The binder covered a surface of ribosomal protein eL22 from Schizosaccharomyces pombe that consisted largely of loops. One loop presented a tryptophan beside an aspartate and an arginine, a segment nearer the N-terminus added another aspartate and an isoleucine, and a stretch rich in tyrosine and valine led into the acidic tail.

The target sequence was: MVKKNTKVSNKYIIDATAAVNDKIFDVAAFEKYLIDRIKVDGKTGNLGSSVVVSREGSSKIAVIAHIDFSGRYLKYLTKKFLKKHSLRDWLRVVSTKKGVYELRYYNVVVGNDEEEQ

The starting binder, a nanobody of 118 residues, was: QVQLQESGGGLVQAGGSLRLSCTTSGFTFSLWVVSWFRQAPGEEREFVGRILVKFGTTRYADSVKGRFTISRDNAKNTFYLQMNSLKTEDTAVYYCAAQRIRQSGLYWGQGTQVTVSS

The two are predicted to dock like this:
Amino acid sequence: MVKKNTKVSNKYIIDATAAVNDKIFDVAAFEKYLIDRIKVDGKTGNLGSSVVVSREGSSKIAVIAHIDFSGRYLKYLTKKFLKKHSLRDWLRVVSTKKGVYELRYYNVVVGNDEEEQ
Amino acid sequence: QVQLQESGGGLVQAGGSLRLSCTTSGFTFSLWVVSWFRQAPGEEREFVGRILVKFGTTRYADSVKGRFTISRDNAKNTFYLQMNSLKTEDTAVYYCAAQRIRQSGLYWGQGTQVTVSS
């Protein structure tokens, strides 16, 4: 995120529980991807203390941004990771509430997507 | 042309085992889900289990979890439903079905009768 507006901090959660339970999503690889790919001051590998990426339990990633950092940027990077790992056709990135994103399967026969209500 | 044909149904005593086969043609579907359903007389069609074809991962209805297992034989383009510890409540016509991910329609087999006697 590059905007001059300052915020105290924002916390984002990416919940990959469904895909981790099916053993098709590698949370450690995703964590490393975000650390390597998030740009600060236009540069990757420049997180410092401005953006902290960490594991939250076994199936979630937390991103705490102390600079202006958009949820749309995080969603974008998440979709790119899914495409790189051939998961994009199976998983969608859904905002379940402010700052929380869930990796959900597209409509499959099992477990009708009741979360979309 | 996607076609599915179930086989292996029959009469079995409670506590017994039976393996159903779902033979598919026209085949290899990395973006497909194969599912088993069942329908008892006078009841709506009930989900039994599914396999994500690309990943081989399975999920089951609570009523059959631990007793039923879905698997695939890649060489024969056949999906199996192994049914163990059968109960009279498992009596139904069993169907396999296939769905391409991100599409709403299903392709259905003809069904095979499973009858569990006490």
């Amino acid at each position: 995120m590059v905007k001059k507006n300052t915020k105290v901090s924002n916390k984002y959660i990416i919940d990959a529980t469904a895909a981790v339970n099916d053993k098709i999503f590698d949370v450690a690889a995703f964590e490393k991807y975000l650390i390597d790919r998030i740009k600060v001051d236009g540069k990757t590998g420049n997180l410092g203390s401005s953006v902290v990426v960490s594991r939250e339990g076994s199936s979630k990633i937390a991103v705490i941004a102390h600079i202006d950092f958009s949820g749309r940027y995080l969603k974008y990077l998440t979709k790119k990771f899914l495409k790189k790992h051939s998961l994009r056709d199976w998983l969608r990135v859904v905002s379940t509430k402010k700052g929380v994103y869930e990796l959900r399967y597209y409509n499959v026969v099992v477990g009708n997507d009741e979360e979309e209500q | 042309q996607v076609q599915l044909q179930e086989s292996g149904g029959g009469l079995v005593q409670a506590g017994g085992s039976l393996r159903l086969s779902c033979t598919t043609s026209g085949f290899t579907f990395s973006l497909w889900v194969v599912s088993w359903f069942r329908q008892a007389p006078g009841e709506e069609r009930e989900f039994v289990g599914r396999i994500l074809v690309k990943f081989g991962t399975t999920r089951y209805a609570d009523s059959v979890k631990g007793r039923f297992t879905i698997s695939r034989d890649n060489a024969k383009n056949t999906f199996y439903l192994q049914m163990n510890s059968l109960k009279t409540e498992d009596t139904a016509v069993y169907y396999c079905a296939a769905q391409r991910i991100r599409q709403s329609g299903l392709y259905w087999g003809q069904g095979t009768q499973v009858t569990v006697s006490s």

Residues were numbered sequentially along each chain, without an antibody numbering scheme. All structures were predicted, and every binding outcome was computed from them rather than measured. Each mutant of the binder was made from, and compared with, the best design so far, termed the baseline.

In the starting model, binder Leu31 in CDR1, Leu52, Lys54 and Phe55 in CDR2, and Ile101 in CDR3 surrounded target Trp90. Binder Arg50 and Arg59 formed salt bridges with target Asp22, and binder Arg102 formed one with target Asp89.

The first mutation, p.Ser35Val, replaced a CDR1 serine that had no stable contact with the target. Compared with the starting design, it was predicted to enhance affinity, and the mutant became the baseline. The valine made no stable contact either, so any effect was probably indirect, perhaps through the packing of neighbouring binder residues.

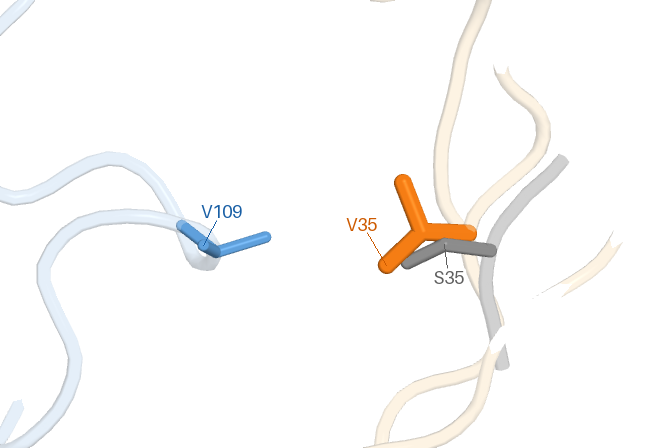
The p.Ser35Val site is shown with target Val109, with the old side chain in gray, the new one in orange and the target in blue. In every panel, a dashed line is a polar contact in that particular model; a bond that most other predictions lack is treated as absent in the text.

In p.Leu31Asn, a leucine resting against target Asp89 and Trp90 became an amide. The computed outcome was neutral, and the baseline was retained. Asn31 formed a hydrogen bond to target Trp90, which suggested that a polar contact could compensate for the lost hydrophobic one.

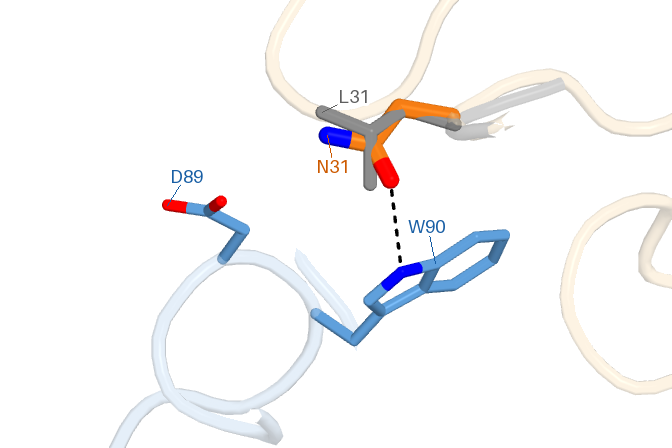
The p.Leu31Asn site is shown with target Asp89 and Trp90.

The mutation p.Gln103Arg altered a CDR3 residue whose backbone was hydrogen-bonded to target Asn107. Predicted binding stayed level, and the mutation was not kept. Arginine preserved the bond, as might be expected of an interaction made through the main chain.

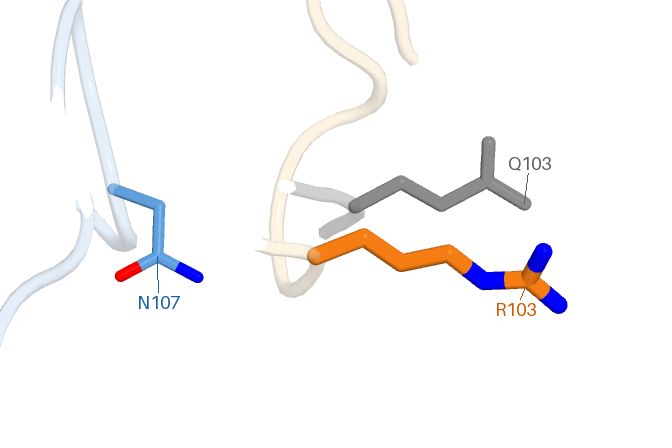
The p.Gln103Arg site is shown beside target Asn107.

The mutant p.Leu52Asp/p.Phe55Ile/p.Arg59Lys/p.Arg102Met spanned CDR2 and CDR3. Leu52 had lain against target Trp90 and Tyr105, and Phe55 against target Ile24, Leu87 and Trp90. Arg59 had only grazed the target's tail, whereas Arg102 had held target Asp89 by a salt bridge and Tyr106 by a hydrogen bond. Modelled binding went down sharply, and the mutant was discarded. No reliable arrangement of the complex was obtained. Placing a carboxylate against aromatic rings and removing a salt bridge were both plausible costs, but the individual effects could not be separated.

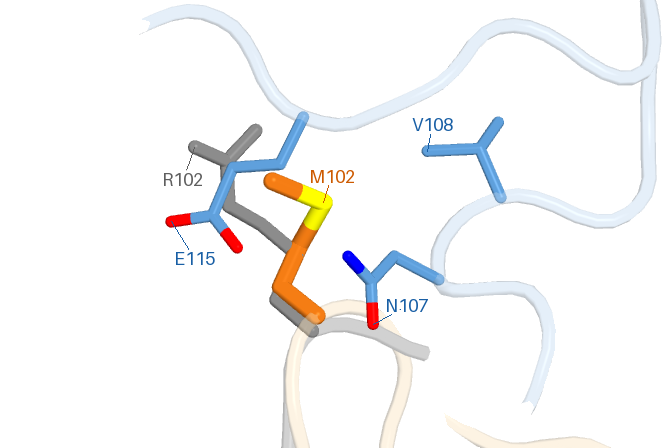
The p.Arg102Met site is shown with target Asn107, Val108 and Glu115, with the old binder superimposed on the new pose.

In p.Val33Pro, the CDR1 valine being replaced had made only marginal contact with target Trp90. The mutation was predicted to reduce affinity greatly and was rejected. The binder could no longer be placed with confidence. Proline restricts the backbone and lacks an amide hydrogen, so it may have distorted the end of CDR1.

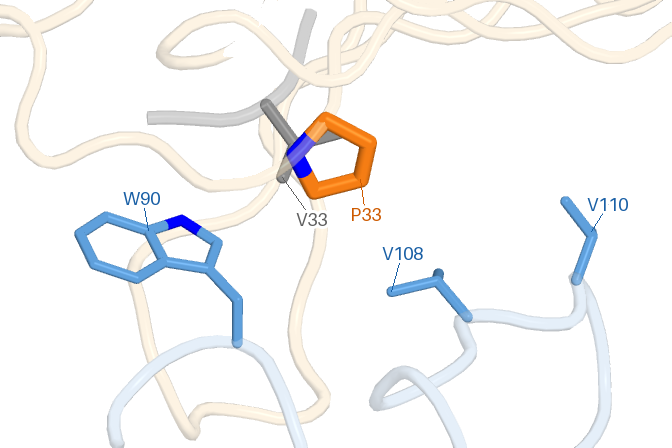
The p.Val33Pro site is shown with target Trp90, Val108 and Val110.

The next mutant was p.Arg50Tyr/p.Lys54Tyr/p.Ile101Thr/p.Leu106Ile. Arg50 had paired with target Asp22, and Lys54 had bonded to the backbone of target Ser86 while lying against Trp90. Ile101 had contacted target Trp90 and Asn107, and Leu106 had brushed target Val109. The predicted outcome was a slight loss, which left the baseline in place. Tyr50 hydrogen-bonded to target Asp22 and contacted Val109, while Thr101 bonded to the backbone of target Asp89 and stayed against Trp90. Tyr54 and Ile106 made little or no contact. The new polar interactions may have offset part of what was removed.

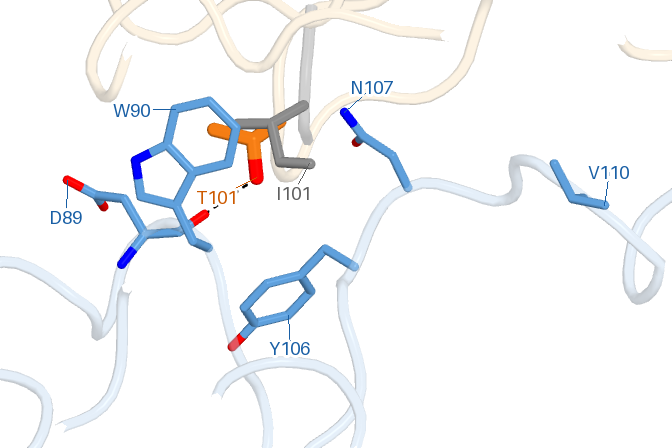
The p.Ile101Thr site is shown with target Asp89, Trp90, Tyr106, Asn107 and Val110.

In p.Ser30Leu/p.Leu31Met/p.Val35Trp/p.Ile101Tyr, both Leu31 and Ile101 had abutted target Trp90, along with target Asp89 and Asn107, respectively. Ser30 had scarcely reached that tryptophan, and Val35 had lacked a persistent contact. Predicted binding dropped steeply, and the mutant was set aside. The model gave no dependable pose. The bulkier rings at positions 35 and 101 may have crowded the binder or the interface, although neither was tested alone.

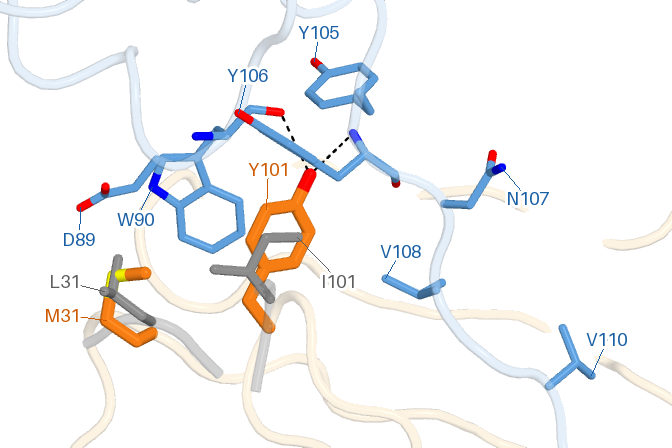
The p.Ile101Tyr and p.Leu31Met sites are shown among target residues including Asp89, Trp90, Tyr106 and Asn107.

The mutation p.Thr57Ser removed a methyl group from a CDR2 residue lying against target Asp22. Computed binding went up, and this mutant, which also carried p.Ser35Val, became the baseline. Ser57 kept the contact and added a hydrogen bond to the backbone of target Asp22. The unbranched side chain probably had more freedom to orient its hydroxyl.

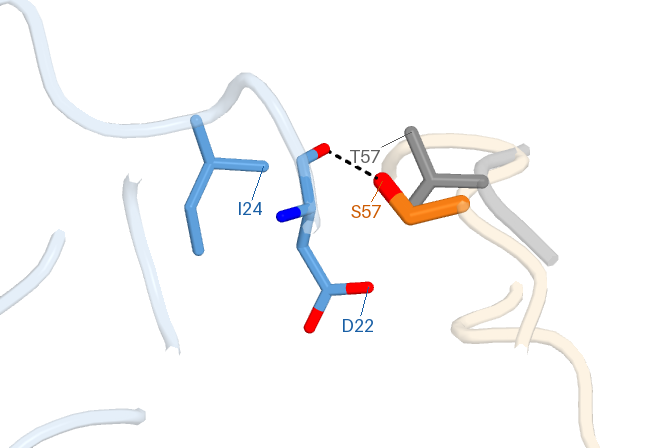
The p.Thr57Ser site is shown with target Asp22 and Ile24.

The mutant p.Ser30Asp/p.Arg100Tyr/p.Gln103Glu/p.Ser104Arg redistributed charge across CDR1 and CDR3. Neither serine had engaged the target steadily, and Arg100 and Gln103 had only skimmed target Asn107. The combination was predicted to preserve affinity and was not carried forward. The new residues made glancing contacts at most, consistent with peripheral positions, although opposing effects could also have cancelled.

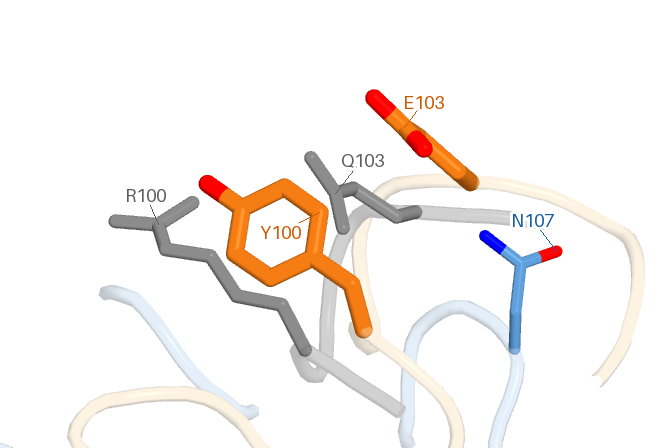
The p.Gln103Glu and p.Arg100Tyr sites are shown with target Asn107.

In p.Arg102Asn, the original arginine had hydrogen-bonded to the backbone of target Arg88 and Asp89, despite the nearby positive charge of Arg88, and had both bonded to and lain against target Tyr106. The computed outcome was a loss, so arginine was retained. Asn102 kept only a faint contact with target Tyr106 and was presumably too short to bridge the two target segments.

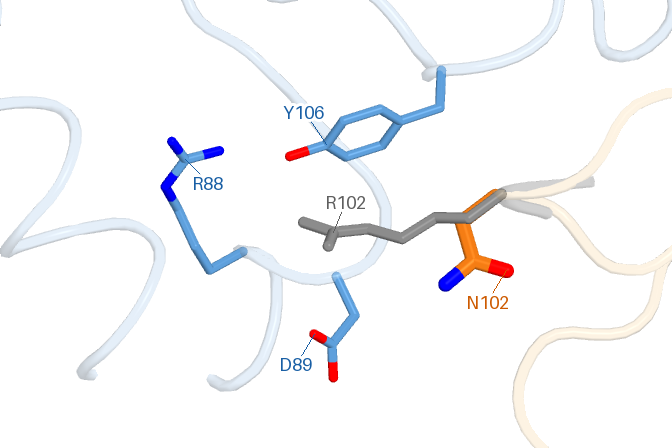
The p.Arg102Asn site is shown with target Arg88, Asp89 and Tyr106.

The mutant p.Phe29Asp/p.Leu31Asn/p.Val35Ser/p.Gln103Glu included a return to serine at position 35. In the baseline, Phe29 had no regular target contact, Leu31 met target Asp89 and Trp90, Val35 now rested on target Val109, and Gln103 grazed target Asn107. Predicted binding rose, and the mutant became the baseline. Asn31 hydrogen-bonded to both target Asp89 and Trp90, and binder Lys54 regained its packing against the tryptophan, while the other new residues made little or no contact. The bonds from Asn31 may have helped, but p.Leu31Asn alone had been neutral in an earlier background, so the gain could be assigned only to the combination.

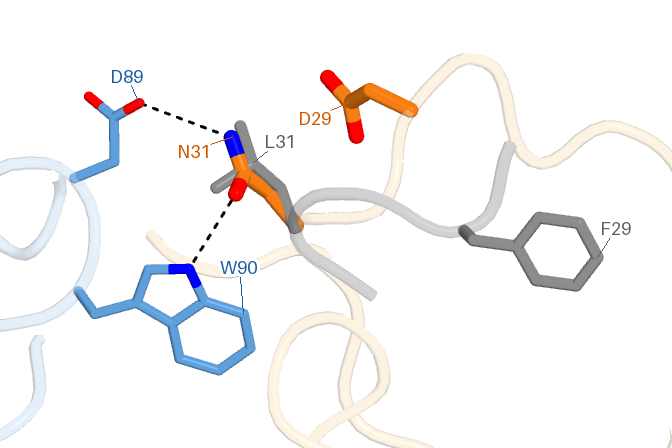
The p.Leu31Asn and p.Phe29Asp sites are shown with target Asp89 and Trp90.

Made on its own, p.Phe55Ile replaced the ring that contacted target Ile24, Leu87 and Trp90. Modelled binding went down markedly, and phenylalanine was kept. As with the earlier mutant containing Ile55, no trustworthy pose emerged. Hydrophobicity alone appeared insufficient, probably because a smaller, branched side chain could not span the patch covered by the flat ring.

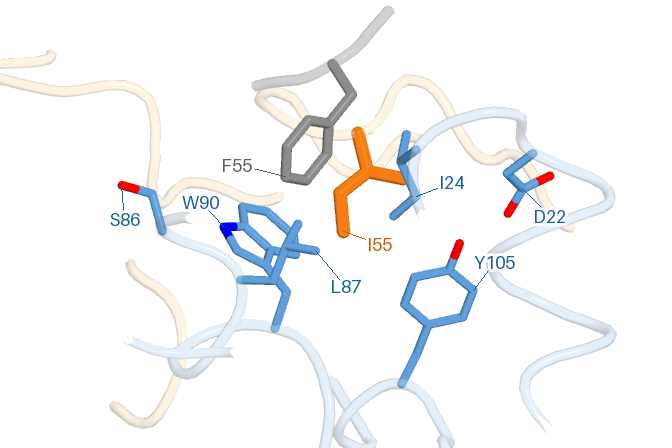
The p.Phe55Ile site is shown among target residues including Ile24, Leu87 and Trp90.

The mutation p.Gln99Asn shortened a CDR3 amide that lay against target Asn107 and Val109. It was predicted to leave affinity about the same, and the baseline stood. Asn99 instead formed a hydrogen bond to the backbone of target Asn107, in what appeared to be an even exchange.

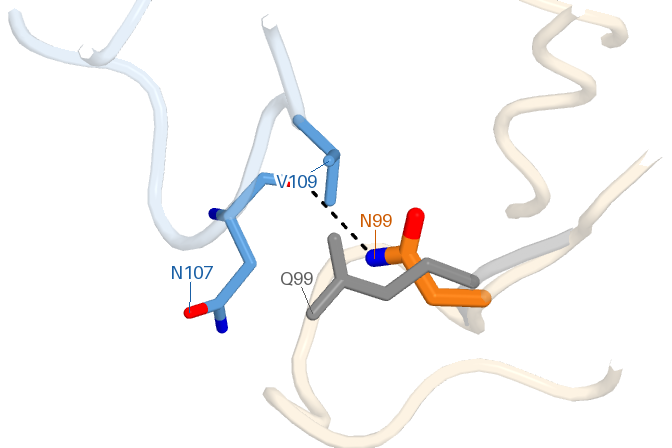
The p.Gln99Asn site is shown with target Asn107 and Val109.

In p.Asp29Ser/p.Ser30Asp/p.Asn31Gly/p.Ser104Pro, Asn31 had supplied hydrogen bonds to target Asp89 and Trp90, Ser30 had brushed that tryptophan, and Asp29 and Ser104 had made no lasting contact. The predicted outcome was neither a gain nor a loss, and the mutant was not adopted. Gly31 lost the bonds, but Asp30 settled against both target residues and bonded to Trp90, despite approaching the like charge of Asp89. Position 30 may thus have taken over part of its neighbour's role.

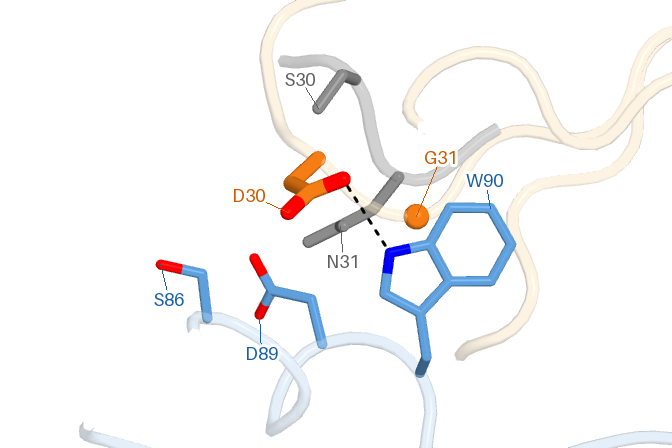
The p.Ser30Asp and p.Asn31Gly sites are shown with target Ser86, Asp89 and Trp90, with the old binder superimposed on the new pose.

The mutation p.Val33Ile enlarged a residue that, in this baseline, contacted target Trp90 and Val110. Computed binding dropped, and valine was retained. Ile33 kept the tryptophan contact but lost that with target Val110, whose backbone also lost its hydrogen bond from binder Arg50. The extra carbon may have displaced this stretch of the target.

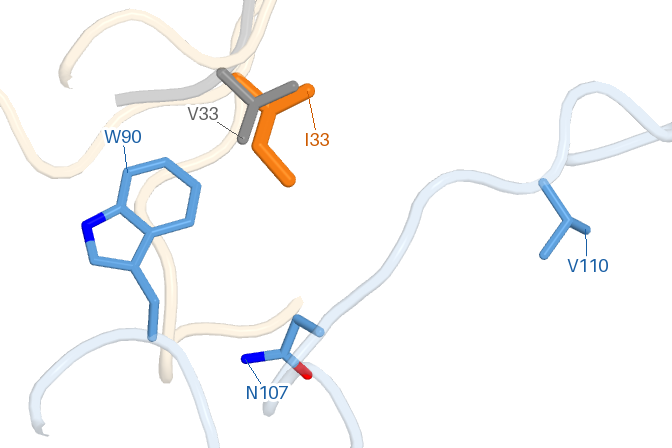
The p.Val33Ile site is shown with target Trp90, Asn107 and Val110.

In p.Glu103Ser, the outgoing glutamate had no consistent contact with the target. Predicted binding went down, and the baseline was unchanged. Ser103 only just reached target Asn107, while the hydrogen bonds from binder Asn31 to target Asp89 and from binder Arg50 to target Val110 disappeared. Contacts at the mutated position did not account for the loss.

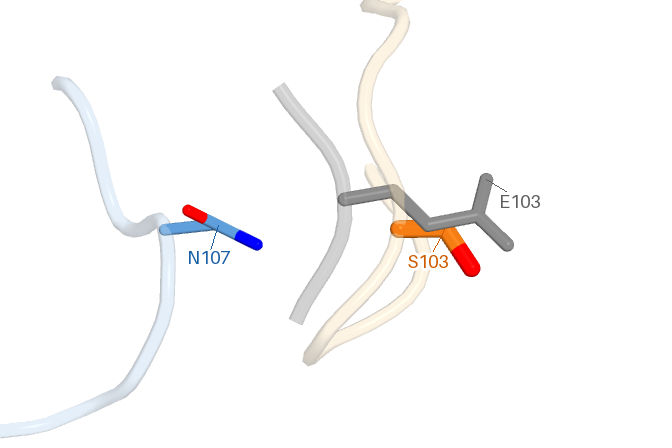
The p.Glu103Ser site is shown beside target Asn107.

The mutation p.Ser104Pro replaced a CDR3 serine that did not steadily engage the target. It was predicted to preserve affinity and was not taken forward. Pro104 touched target Asn107 only lightly, and this part of the loop apparently accommodated a constrained backbone, as it had in the earlier combination.

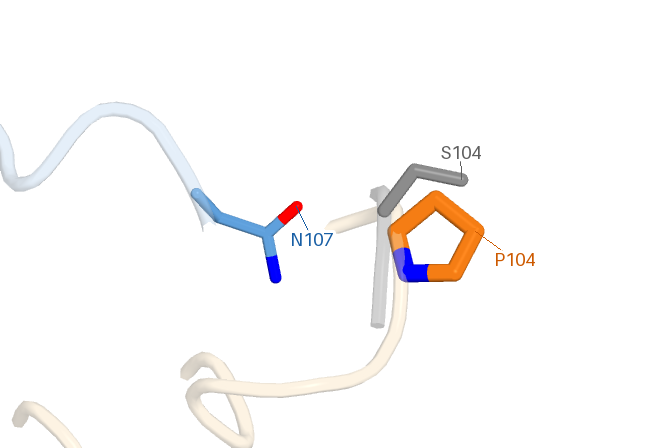
The p.Ser104Pro site is shown beside target Asn107.

In p.Glu103Asn, an amide replaced the glutamate that lacked a stable target contact. The computed outcome was neutral, and the baseline was retained. Asn103 grazed target Asn107, and the same hydrogen bonds disappeared as with serine. Neither their loss nor the removal of negative charge was therefore enough to explain the serine result.

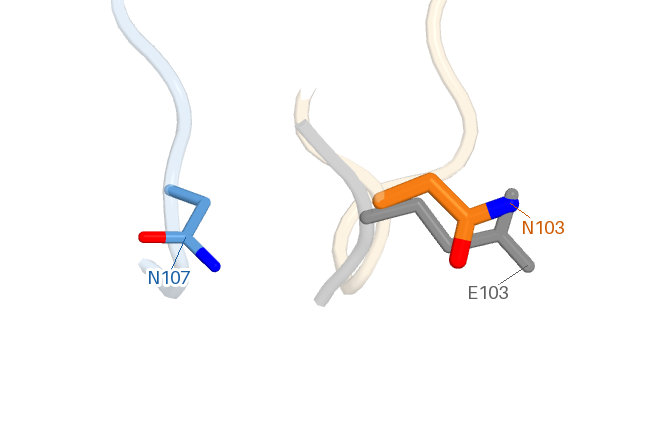
The p.Glu103Asn site is shown beside target Asn107.

The best design overall was p.Phe29Asp/p.Leu31Asn/p.Thr57Ser/p.Gln103Glu, position 35 having reverted to serine. It was predicted to bind far better than the starting nanobody, and its interface was modelled with confidence.

Its sequence was: QVQLQESGGGLVQAGGSLRLSCTTSGFTDSNWVVSWFRQAPGEEREFVGRILVKFGSTRYADSVKGRFTISRDNAKNTFYLQMNSLKTEDTAVYYCAAQRIRESGLYWGQGTQVTVSS

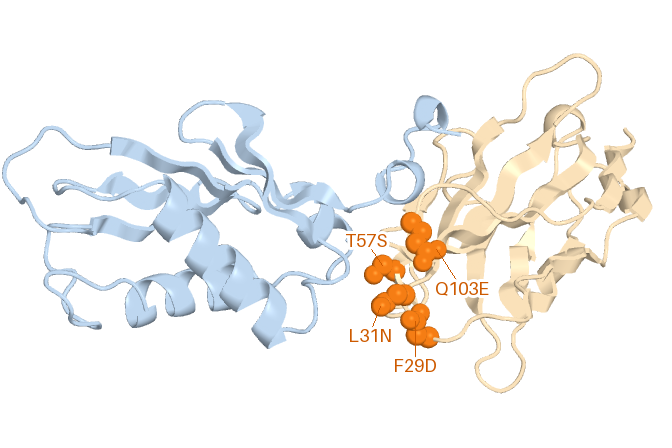
The whole final complex is shown with the target in pale blue, the binder in pale orange and the side chains that differ from the start as orange spheres.

Taken together, the predictions favoured a binder that enclosed target Trp90 with closely fitting nonpolar side chains. The clearest preferences were for phenylalanine at binder position 55, which also reached target Ile24 and Leu87, and for a compact valine at position 33. Binder Leu52, Lys54 and Ile101 completed the enclosure, although none was varied alone. Around this core, the models favoured a long arginine at position 102 against target Tyr106 and a small hydroxyl residue at position 57 against target Asp22, which also paired with binder Arg50. Asparagine at position 31 offered hydrogen bonds to target Asp89 and Trp90, but accompanied a predicted gain only in combination.

The predictions disfavoured isoleucine at position 55, proline or isoleucine at 33, asparagine at 102 and, for unclear reasons, serine at 103. Combinations that placed an acid at position 52 or large aromatics at 35 and 101 also fared poorly. They left most room for variation at the edge of the interface, where a shorter amide at position 99, several polar residues at 103 and proline at 104 had little effect on expected binding.